The target was the Rho-binding antiterminator from Paraglaciecola sp.

Target sequence: MISCEYYDYIEVACMYGYTIKLTLKSGASVLGTAVDTSRNEQSDECIKMKVDDNHMLVTLNSITTMHVLDNYAQFKVVNFK

Starting nanobody, numbered sequentially along the chain: QVQLQESGGGLVQAGGSLRLSCAASGSLFLALTFDWDRQAPGKQRELVATIKGPGETDYADSVKGRFTISRDNAKNTVYLQMNSLKPEDTAVYYCNASKRRFGRERENYWGQGTQVTVSS

The two are predicted to dock like this:
């Protein structure tokens, strides 16, 4: 379970439209623009990413780290551990 | 969870200026959208101004050009600069902070209000 404070960082990334790199528990990475938050069909909490010209949902529980790539952002790294 | 402290109200003559402050704590400030509302005696509450996290603003027609909402993310504070005040601006002014969670309705947090009185 991800603590409530991490949700605020995800919402900020979406509100400000940050370019982010998500590192997943699988070891894979997702690089794209944070767009919105939503739930998938299993009611899992997700972040909606724009990757190239496509959208995808990433479950919050699958994320280990979020890197913010925009230089003007007020935070750069969030560890979800 | 979010706590808001309003200040800056008072008595001022028509044509004068006041600056209201709303200091926020208890949540990531960047995640919050802020509104200033006002309520005069016997009247319905009126939305005065809005500022979103990234800085987008909106105003009620009755205050456009006279009031300016701003935010200082380093001080976790939102301001309402009120210029060219009129007696009809007399009201209790309320700060509201809100944030969204996963497509649900926004969570709202209210301050206690600060009285602004504009004399003729």
């Amino acid at each position: 379970m991800i603590s409530c404070e991490y949700y605020d960082y995800i919402e900020v990334a979406c509100m400000y439209g940050y370019t982010i790199k998500l590192t997943l528990k699988s070891g894979a990475s997702v690089l794209g623009t944070a767009v919105d938050t939503s739930r998938n069909e299993q009611s899992d909490e997700c972040i909606k990413m724009k990757v190239d010209d496509n959208h995808m949902l990433v479950t919050l529980n699958s994320i280990t780290t979020m890197h913010v790539l925009d230089n003007y952002a007020q935070f750069k790294v969030v560890n979800f551990k | 969870q979010v706590q808001l402290q309003e200040s800056g109200g008072g008595l001022v003559q028509a044509g004068g200026s006041l600056r209201l402050s709303c200091a926020a704590s208890g949540s990531l400030f960047l995640a919050l959208t802020f509104d200033w509302d006002r309520q005069a005696p016997g009247k319905q509450r009126e939305l005065v101004a809005t500022i979103k996290g990234p800085g987008e603003t909106d105003y009620a027609d009755s205050v456009k050009g006279r009031f300016t909402i701003s935010r200082d993310n380093a001080k976790n504070t939102v301001y309402l600069q009120m210029n060219s005040l009129k007696p009809e601006d007399t009201a209790v002014y309320y700060c509201n902070a809100s944030k969204r969670r996963f497509g649900r309705e926004r969570e709202n947090y209210w301050g206690q209000g600060t009285q602004v009185t504009v004399s003729s």

All structures and effects on binding here were computed, and none was tested by experiment.

## Design 1: L28T/T33N/P54L/R100Y

In the starting binder, the initial working design, L28 lay against target D8, Y9 and V12, and P54 against M15 and Y16. Binder R100 formed salt bridges with target E11 and D36, while T33 had no stable contact. Following L28T/T33N/P54L/R100Y, the binder was predicted to bind far less tightly, and the set was dropped. It could not be placed reliably on the target. Lost charge pairing and reduced hydrophobic contact were plausible causes, but could not be separated.

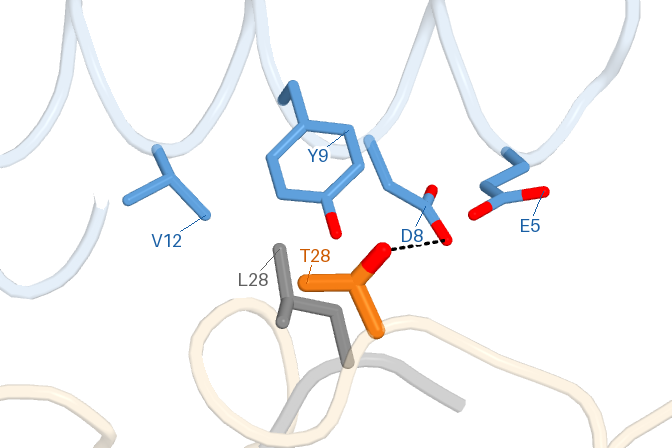
L28T near target D8, Y9 and V12, with the old side chain gray, the new one orange and target residues blue. Each close-up shows one of several predicted models, with close polar atoms joined by dashes; the text counts only contacts that most of the models share.

## Design 2: L30I/P54E/R100Q/R101S

Binder L30 rested on target V12, Y16 and Q74, and R101 grazed C4 and E11; P54 and R100 were replaced again. Variant L30I/P54E/R100Q/R101S was modeled as strongly affinity-lowering and was discarded. Its placement was uncertain. Removing two arginines and adding a glutamate probably suited this acidic surface poorly.

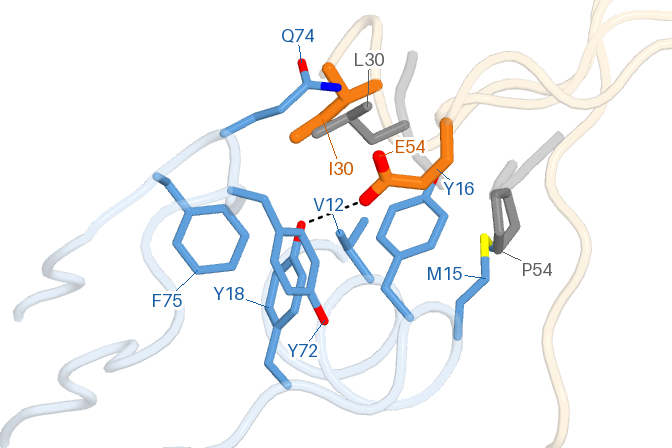
L30I and P54E near target V12, M15, Y16 and Q74.

## Design 3: G53I

Binder G53, in CDR2, hydrogen-bonded through its backbone to target Y16. The G53I complex was predicted to be about as tight as the working design's, which was retained. Isoleucine leaned on Y16, and binder K52 took over contact with target M15 from P54, apparently an even exchange.

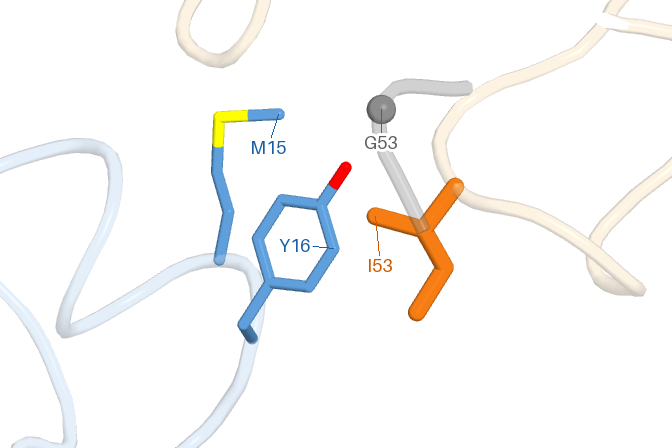
G53I beside target M15 and Y16.

## Design 4: L30Q/K99S/F102Y/G103K

Besides L30, this design replaced three CDR3 residues. Binder K99 paired with target D8, F102 nestled against Y7, T37, E45 and L60, and G103 brushed T37. With L30Q/K99S/F102Y/G103K, predicted binding was much weaker, and none was kept. No dependable pose emerged. Losing a salt bridge or making hydrophobic positions more polar could have been responsible.

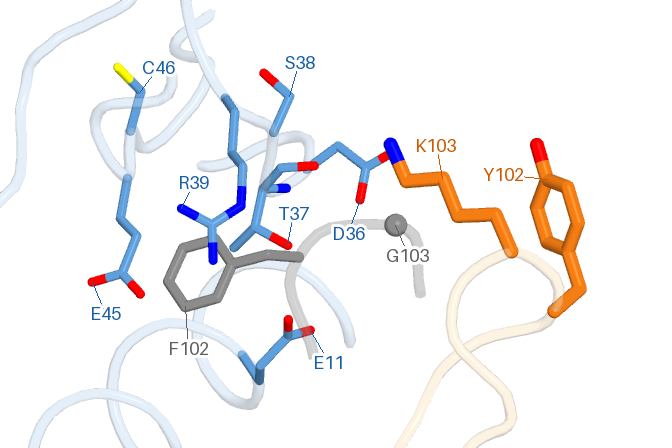
F102Y and G103K laid onto the earlier design's pose, near target T37, R39 and E45.

## Design 5: G103Q

Binder G103, which only skimmed target T37, was now changed alone. Variant G103Q was computed to be affinity-preserving and was not adopted. Glutamine hydrogen-bonded to the T37 backbone, but binder R104 came close to target R39, and repulsion may have offset the new bond.

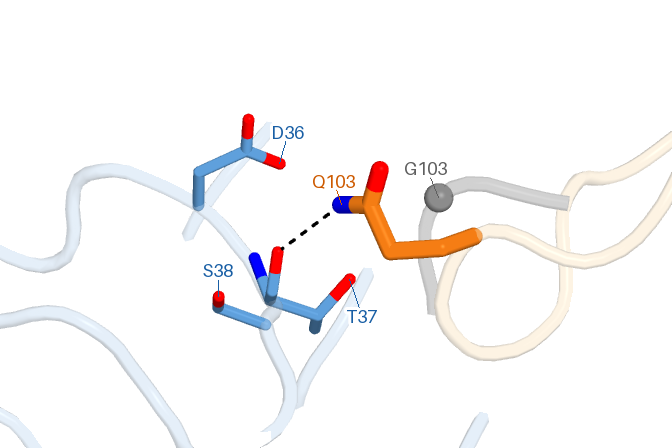
G103Q beside target D36, T37 and S38.

## Design 6: F102M

The ring of binder F102 lay among target Y7, T37, E45 and L60. The F102M complex was expected to be about as tight as the working design's, so phenylalanine stayed. Methionine contacted target T37, S38, R39 and E45, with backbone hydrogen bonds to Y7 and E11, and binder R101 gained a salt bridge to E45. A flexible nonpolar chain seemed able to stand in for the ring.

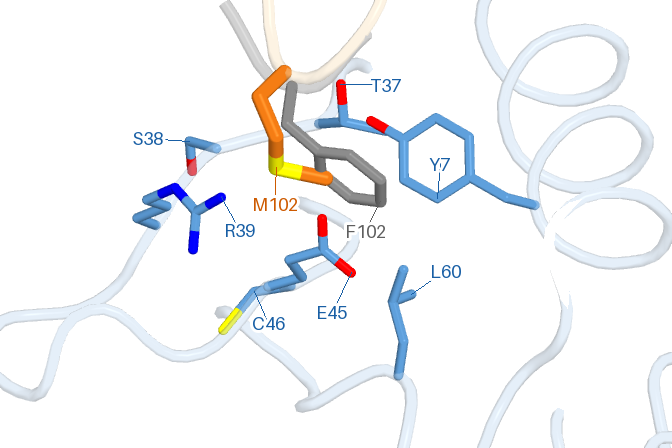
F102M among target Y7, T37, R39, E45 and L60.

## Design 7: D58N

Binder D58, in CDR2, had no lasting contact with the target. Following D58N, predicted binding was essentially unchanged, as was the working design. Asparagine made no contact either, so this charge probably lay too far away to matter much.

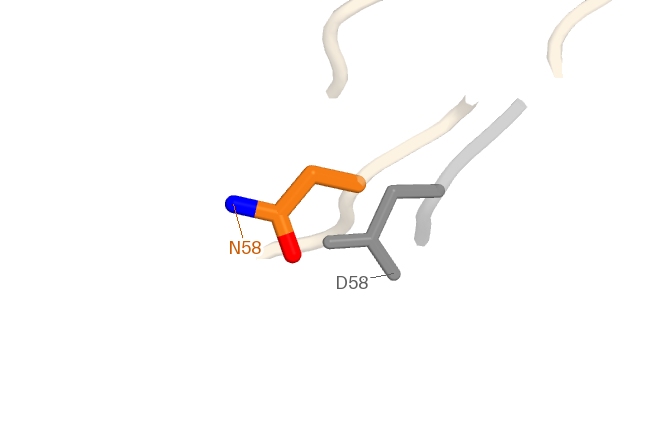
D58N, with no target residue close enough to draw.

## Design 8: A31F/T33S/G53P/G55D

Binder A31 sat against target D8 and G53 bonded to Y16, while T33 and G55 made no regular contact. Variant A31F/T33S/G53P/G55D was predicted to be sharply affinity-lowering and was set aside. Its binding mode was unresolved. A bulky ring might have crowded D8, or replacing both glycines might have distorted CDR2.

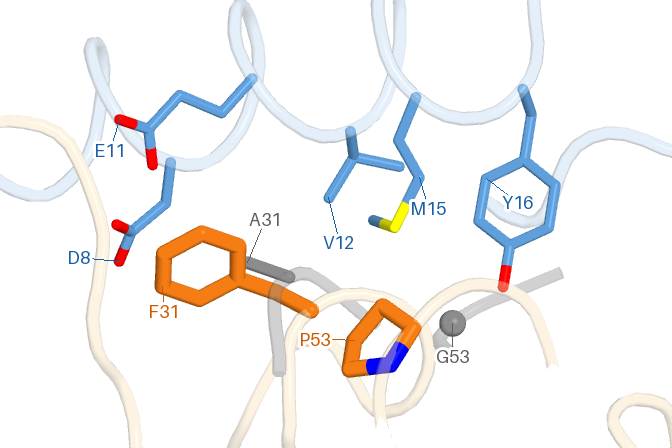
A31F and G53P near target D8, V12, M15 and Y16.

## Design 9: T33I/G53I/D58N/E105R

Of these binder residues, only G53 engaged the target consistently, at Y16. The T33I/G53I/D58N/E105R complex was predicted to be tighter, and this variant became the working design.

Binder I33, I53 and K52 gathered around target M15, I53 also met Y16, and framework N73 hydrogen-bonded to Y16. N58 and R105 made no stable contact. Binder S27 lost its hydrogen bond to target D8, L28 left V12, and P54 left M15. Enclosing the nonpolar methionine plausibly helped, as might a more positive charge facing an acidic target. Since G53I and D58N had been neutral alone, the gain probably required T33I, E105R or some combination.

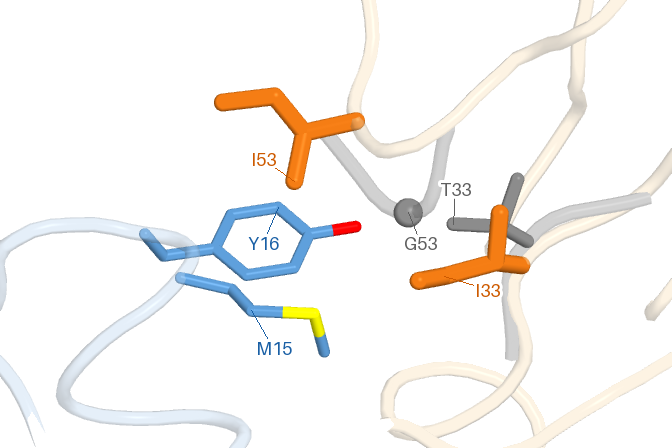
G53I and T33I beside target M15 and Y16.

## Design 10: R106I

Binder R106, in CDR3, had no persistent target contact. Following R106I, the binder was predicted to bind more tightly, and the substitution joined the working design. Isoleucine also stayed off the target, so the contacts did not explain the gain.

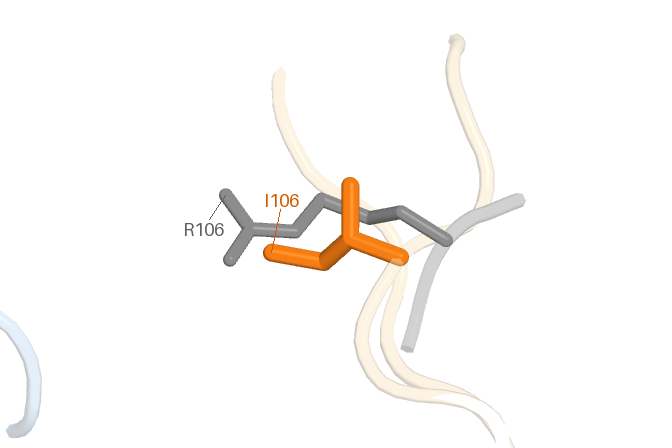
R106I, with no target residue close enough to draw.

## Design 11: L28F

Binder L28, in CDR1, now rested only on target Y9. Variant L28F was modeled as affinity-preserving and was not carried forward. The ring reached target D8, Y9, V12 and F75, suggesting room for a larger side chain but little reward for filling it.

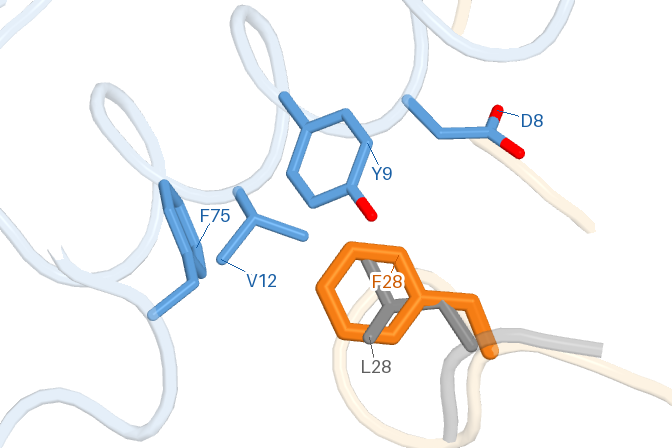
L28F among target D8, Y9, V12 and F75.

## Design 12: F102K

Binder F102 now contacted target Y7, T37, S38, E45 and L60, with a backbone hydrogen bond to E11. The F102K complex was computed to be far weaker, so F102 remained. Lysine formed a salt bridge with E45, but approached the positive R39 and gave up the ring's packing. Given methionine's earlier result, the site seemed to need nonpolar contact more than a charge pair.

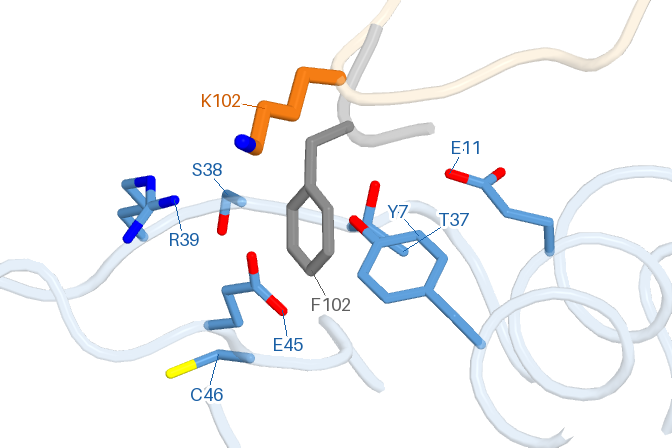
F102K near target Y7, T37, R39 and E45.

## Design 13: L28I/I53V/P54Y/K99L

Binder L28 touched target Y9, I53 covered M15 and Y16, P54 adjoined Y16, and K99 lay along D8 in a salt bridge. With L28I/I53V/P54Y/K99L, the binder was expected to bind far less tightly, and the set was dropped. The model could not settle on a pose. Losing the lysine's charge or the proline's rigidity might have contributed, though neither was isolated here.

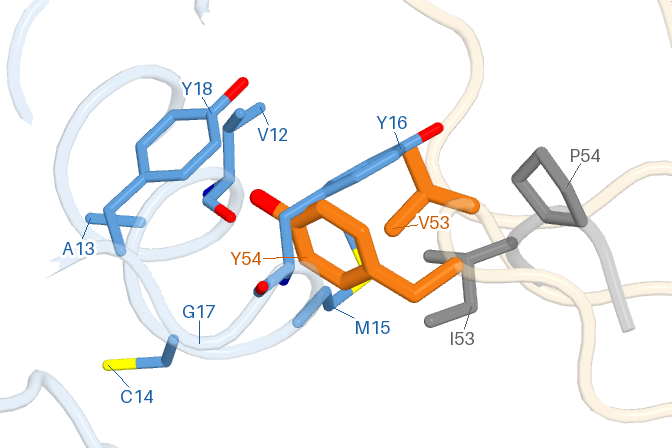
P54Y and I53V laid onto the earlier design's pose, near target M15, Y16 and Y18.

## Design 14: R101D

Binder R101 now leaned on target Y7 and formed a salt bridge with D8. Variant R101D was predicted to be strongly affinity-lowering, and arginine was retained. Aspartate lost those contacts and sat near target E11, so attraction had likely turned into repulsion.

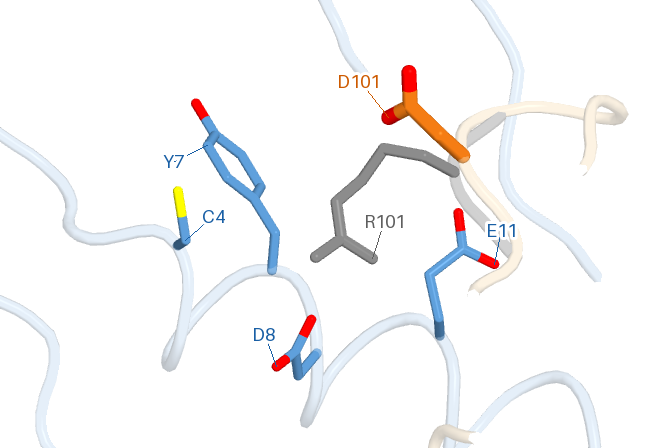
R101D near target Y7, D8 and E11.

## Design 15: S27R/L30I/R101N/F102L

Binder S27 grazed target D8, L30 lay on V12, Y16 and Q74, R101 engaged Y7 and D8, and F102 occupied the site around T37. The S27R/L30I/R101N/F102L complex was modeled as much weaker, leaving the working design unchanged.

Binder R27 gained a salt bridge to target D8, but N101 merely brushed E11. I30 traded Y16 for F75, L102 lost Y7, E45 and L60 while keeping T37, and I33 slipped off M15. The new charge pair apparently could not make up for these scattered losses.

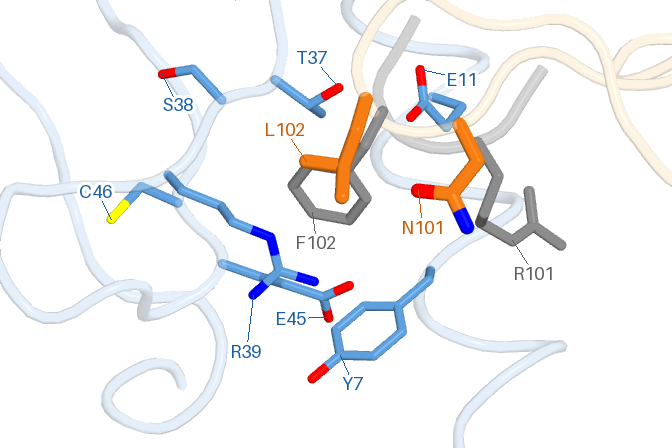
F102L and R101N near target Y7, E11, T37 and E45.

## Design 16: P54L

Binder P54 sat against target Y16. Following P54L alone, predicted binding fell steeply, and proline was kept. Leucine reached both M15 and Y16, and binder S27 and L28 regained D8, but I33 and K52 lost M15 and L30 lost Y16. Proline may have shaped CDR2 so that its neighbors could fit, consistent with the poor predictions for every design that replaced it.

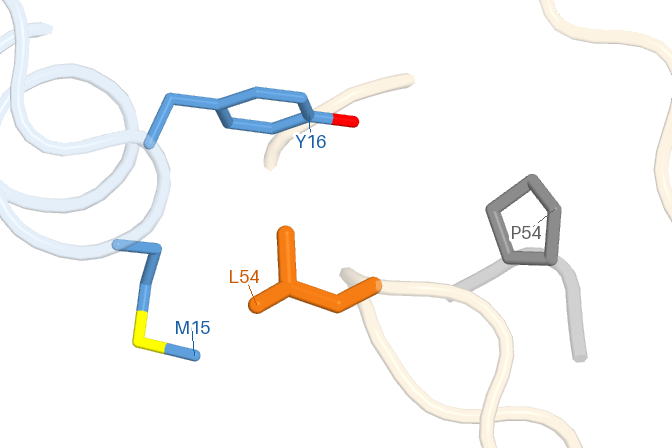
P54L beside target M15 and Y16, with the old binder laid onto the new pose.

## Design 17: I33V/F34L/I53G/E56I

Binder I33 and I53 both contacted target M15, and I53 also Y16, while F34 and E56 had no stable contact. Variant I33V/F34L/I53G/E56I was computed to be affinity-lowering and was not adopted. V33, L34 and I56 stayed off the target, G53 only skimmed Y16, and K52 lost M15. Uncovering the methionine was the likeliest cause, although no substitution was isolated.

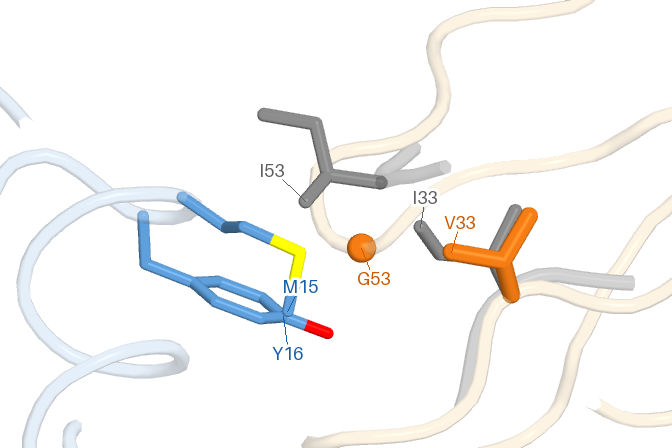
I53G and I33V beside target M15 and Y16.

## The final design and the target's preferences

The best binder was design 10, carrying T33I/G53I/D58N/E105R/R106I. It was predicted to bind far more tightly than the start, with moderate confidence in its modeled interface.

Final sequence: QVQLQESGGGLVQAGGSLRLSCAASGSLFLALIFDWDRQAPGKQRELVATIKIPGETNYADSVKGRFTISRDNAKNTVYLQMNSLKPEDTAVYYCNASKRRFGRRIENYWGQGTQVTVSS

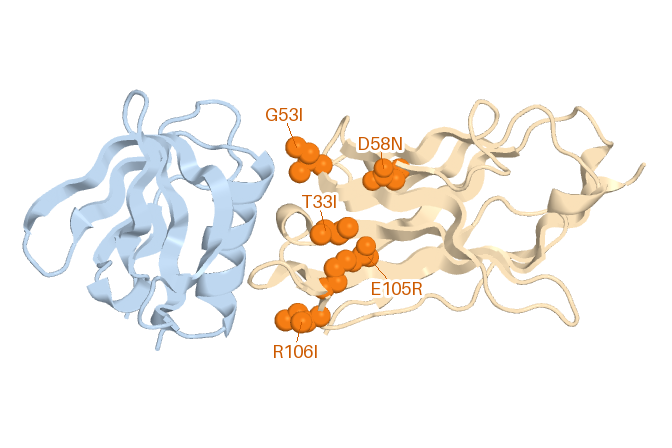
The final complex, with the target pale blue, the binder pale orange and side chains differing from the start as orange spheres.

The predictions favored nonpolar cover over target V12, M15 and Y16, supplied by binder L30, I33, I53 and P54, with support from K52 and N73. They also favored positive side chains at binder 99, 100 and 101, facing target D8, E11 and D36, although only 101 was changed alone. Binder 102 called for a sizable nonpolar residue, phenylalanine or methionine, near target T37 and E45. Isoleucine was preferred to arginine at 106 for reasons the contacts did not reveal, and added contacts at 28 or 103 brought no predicted gain.

The changes to avoid, by these predictions, were a negative charge at binder 101, a positive charge at 102 beside target R39, replacement of P54, and probably smaller side chains around target M15.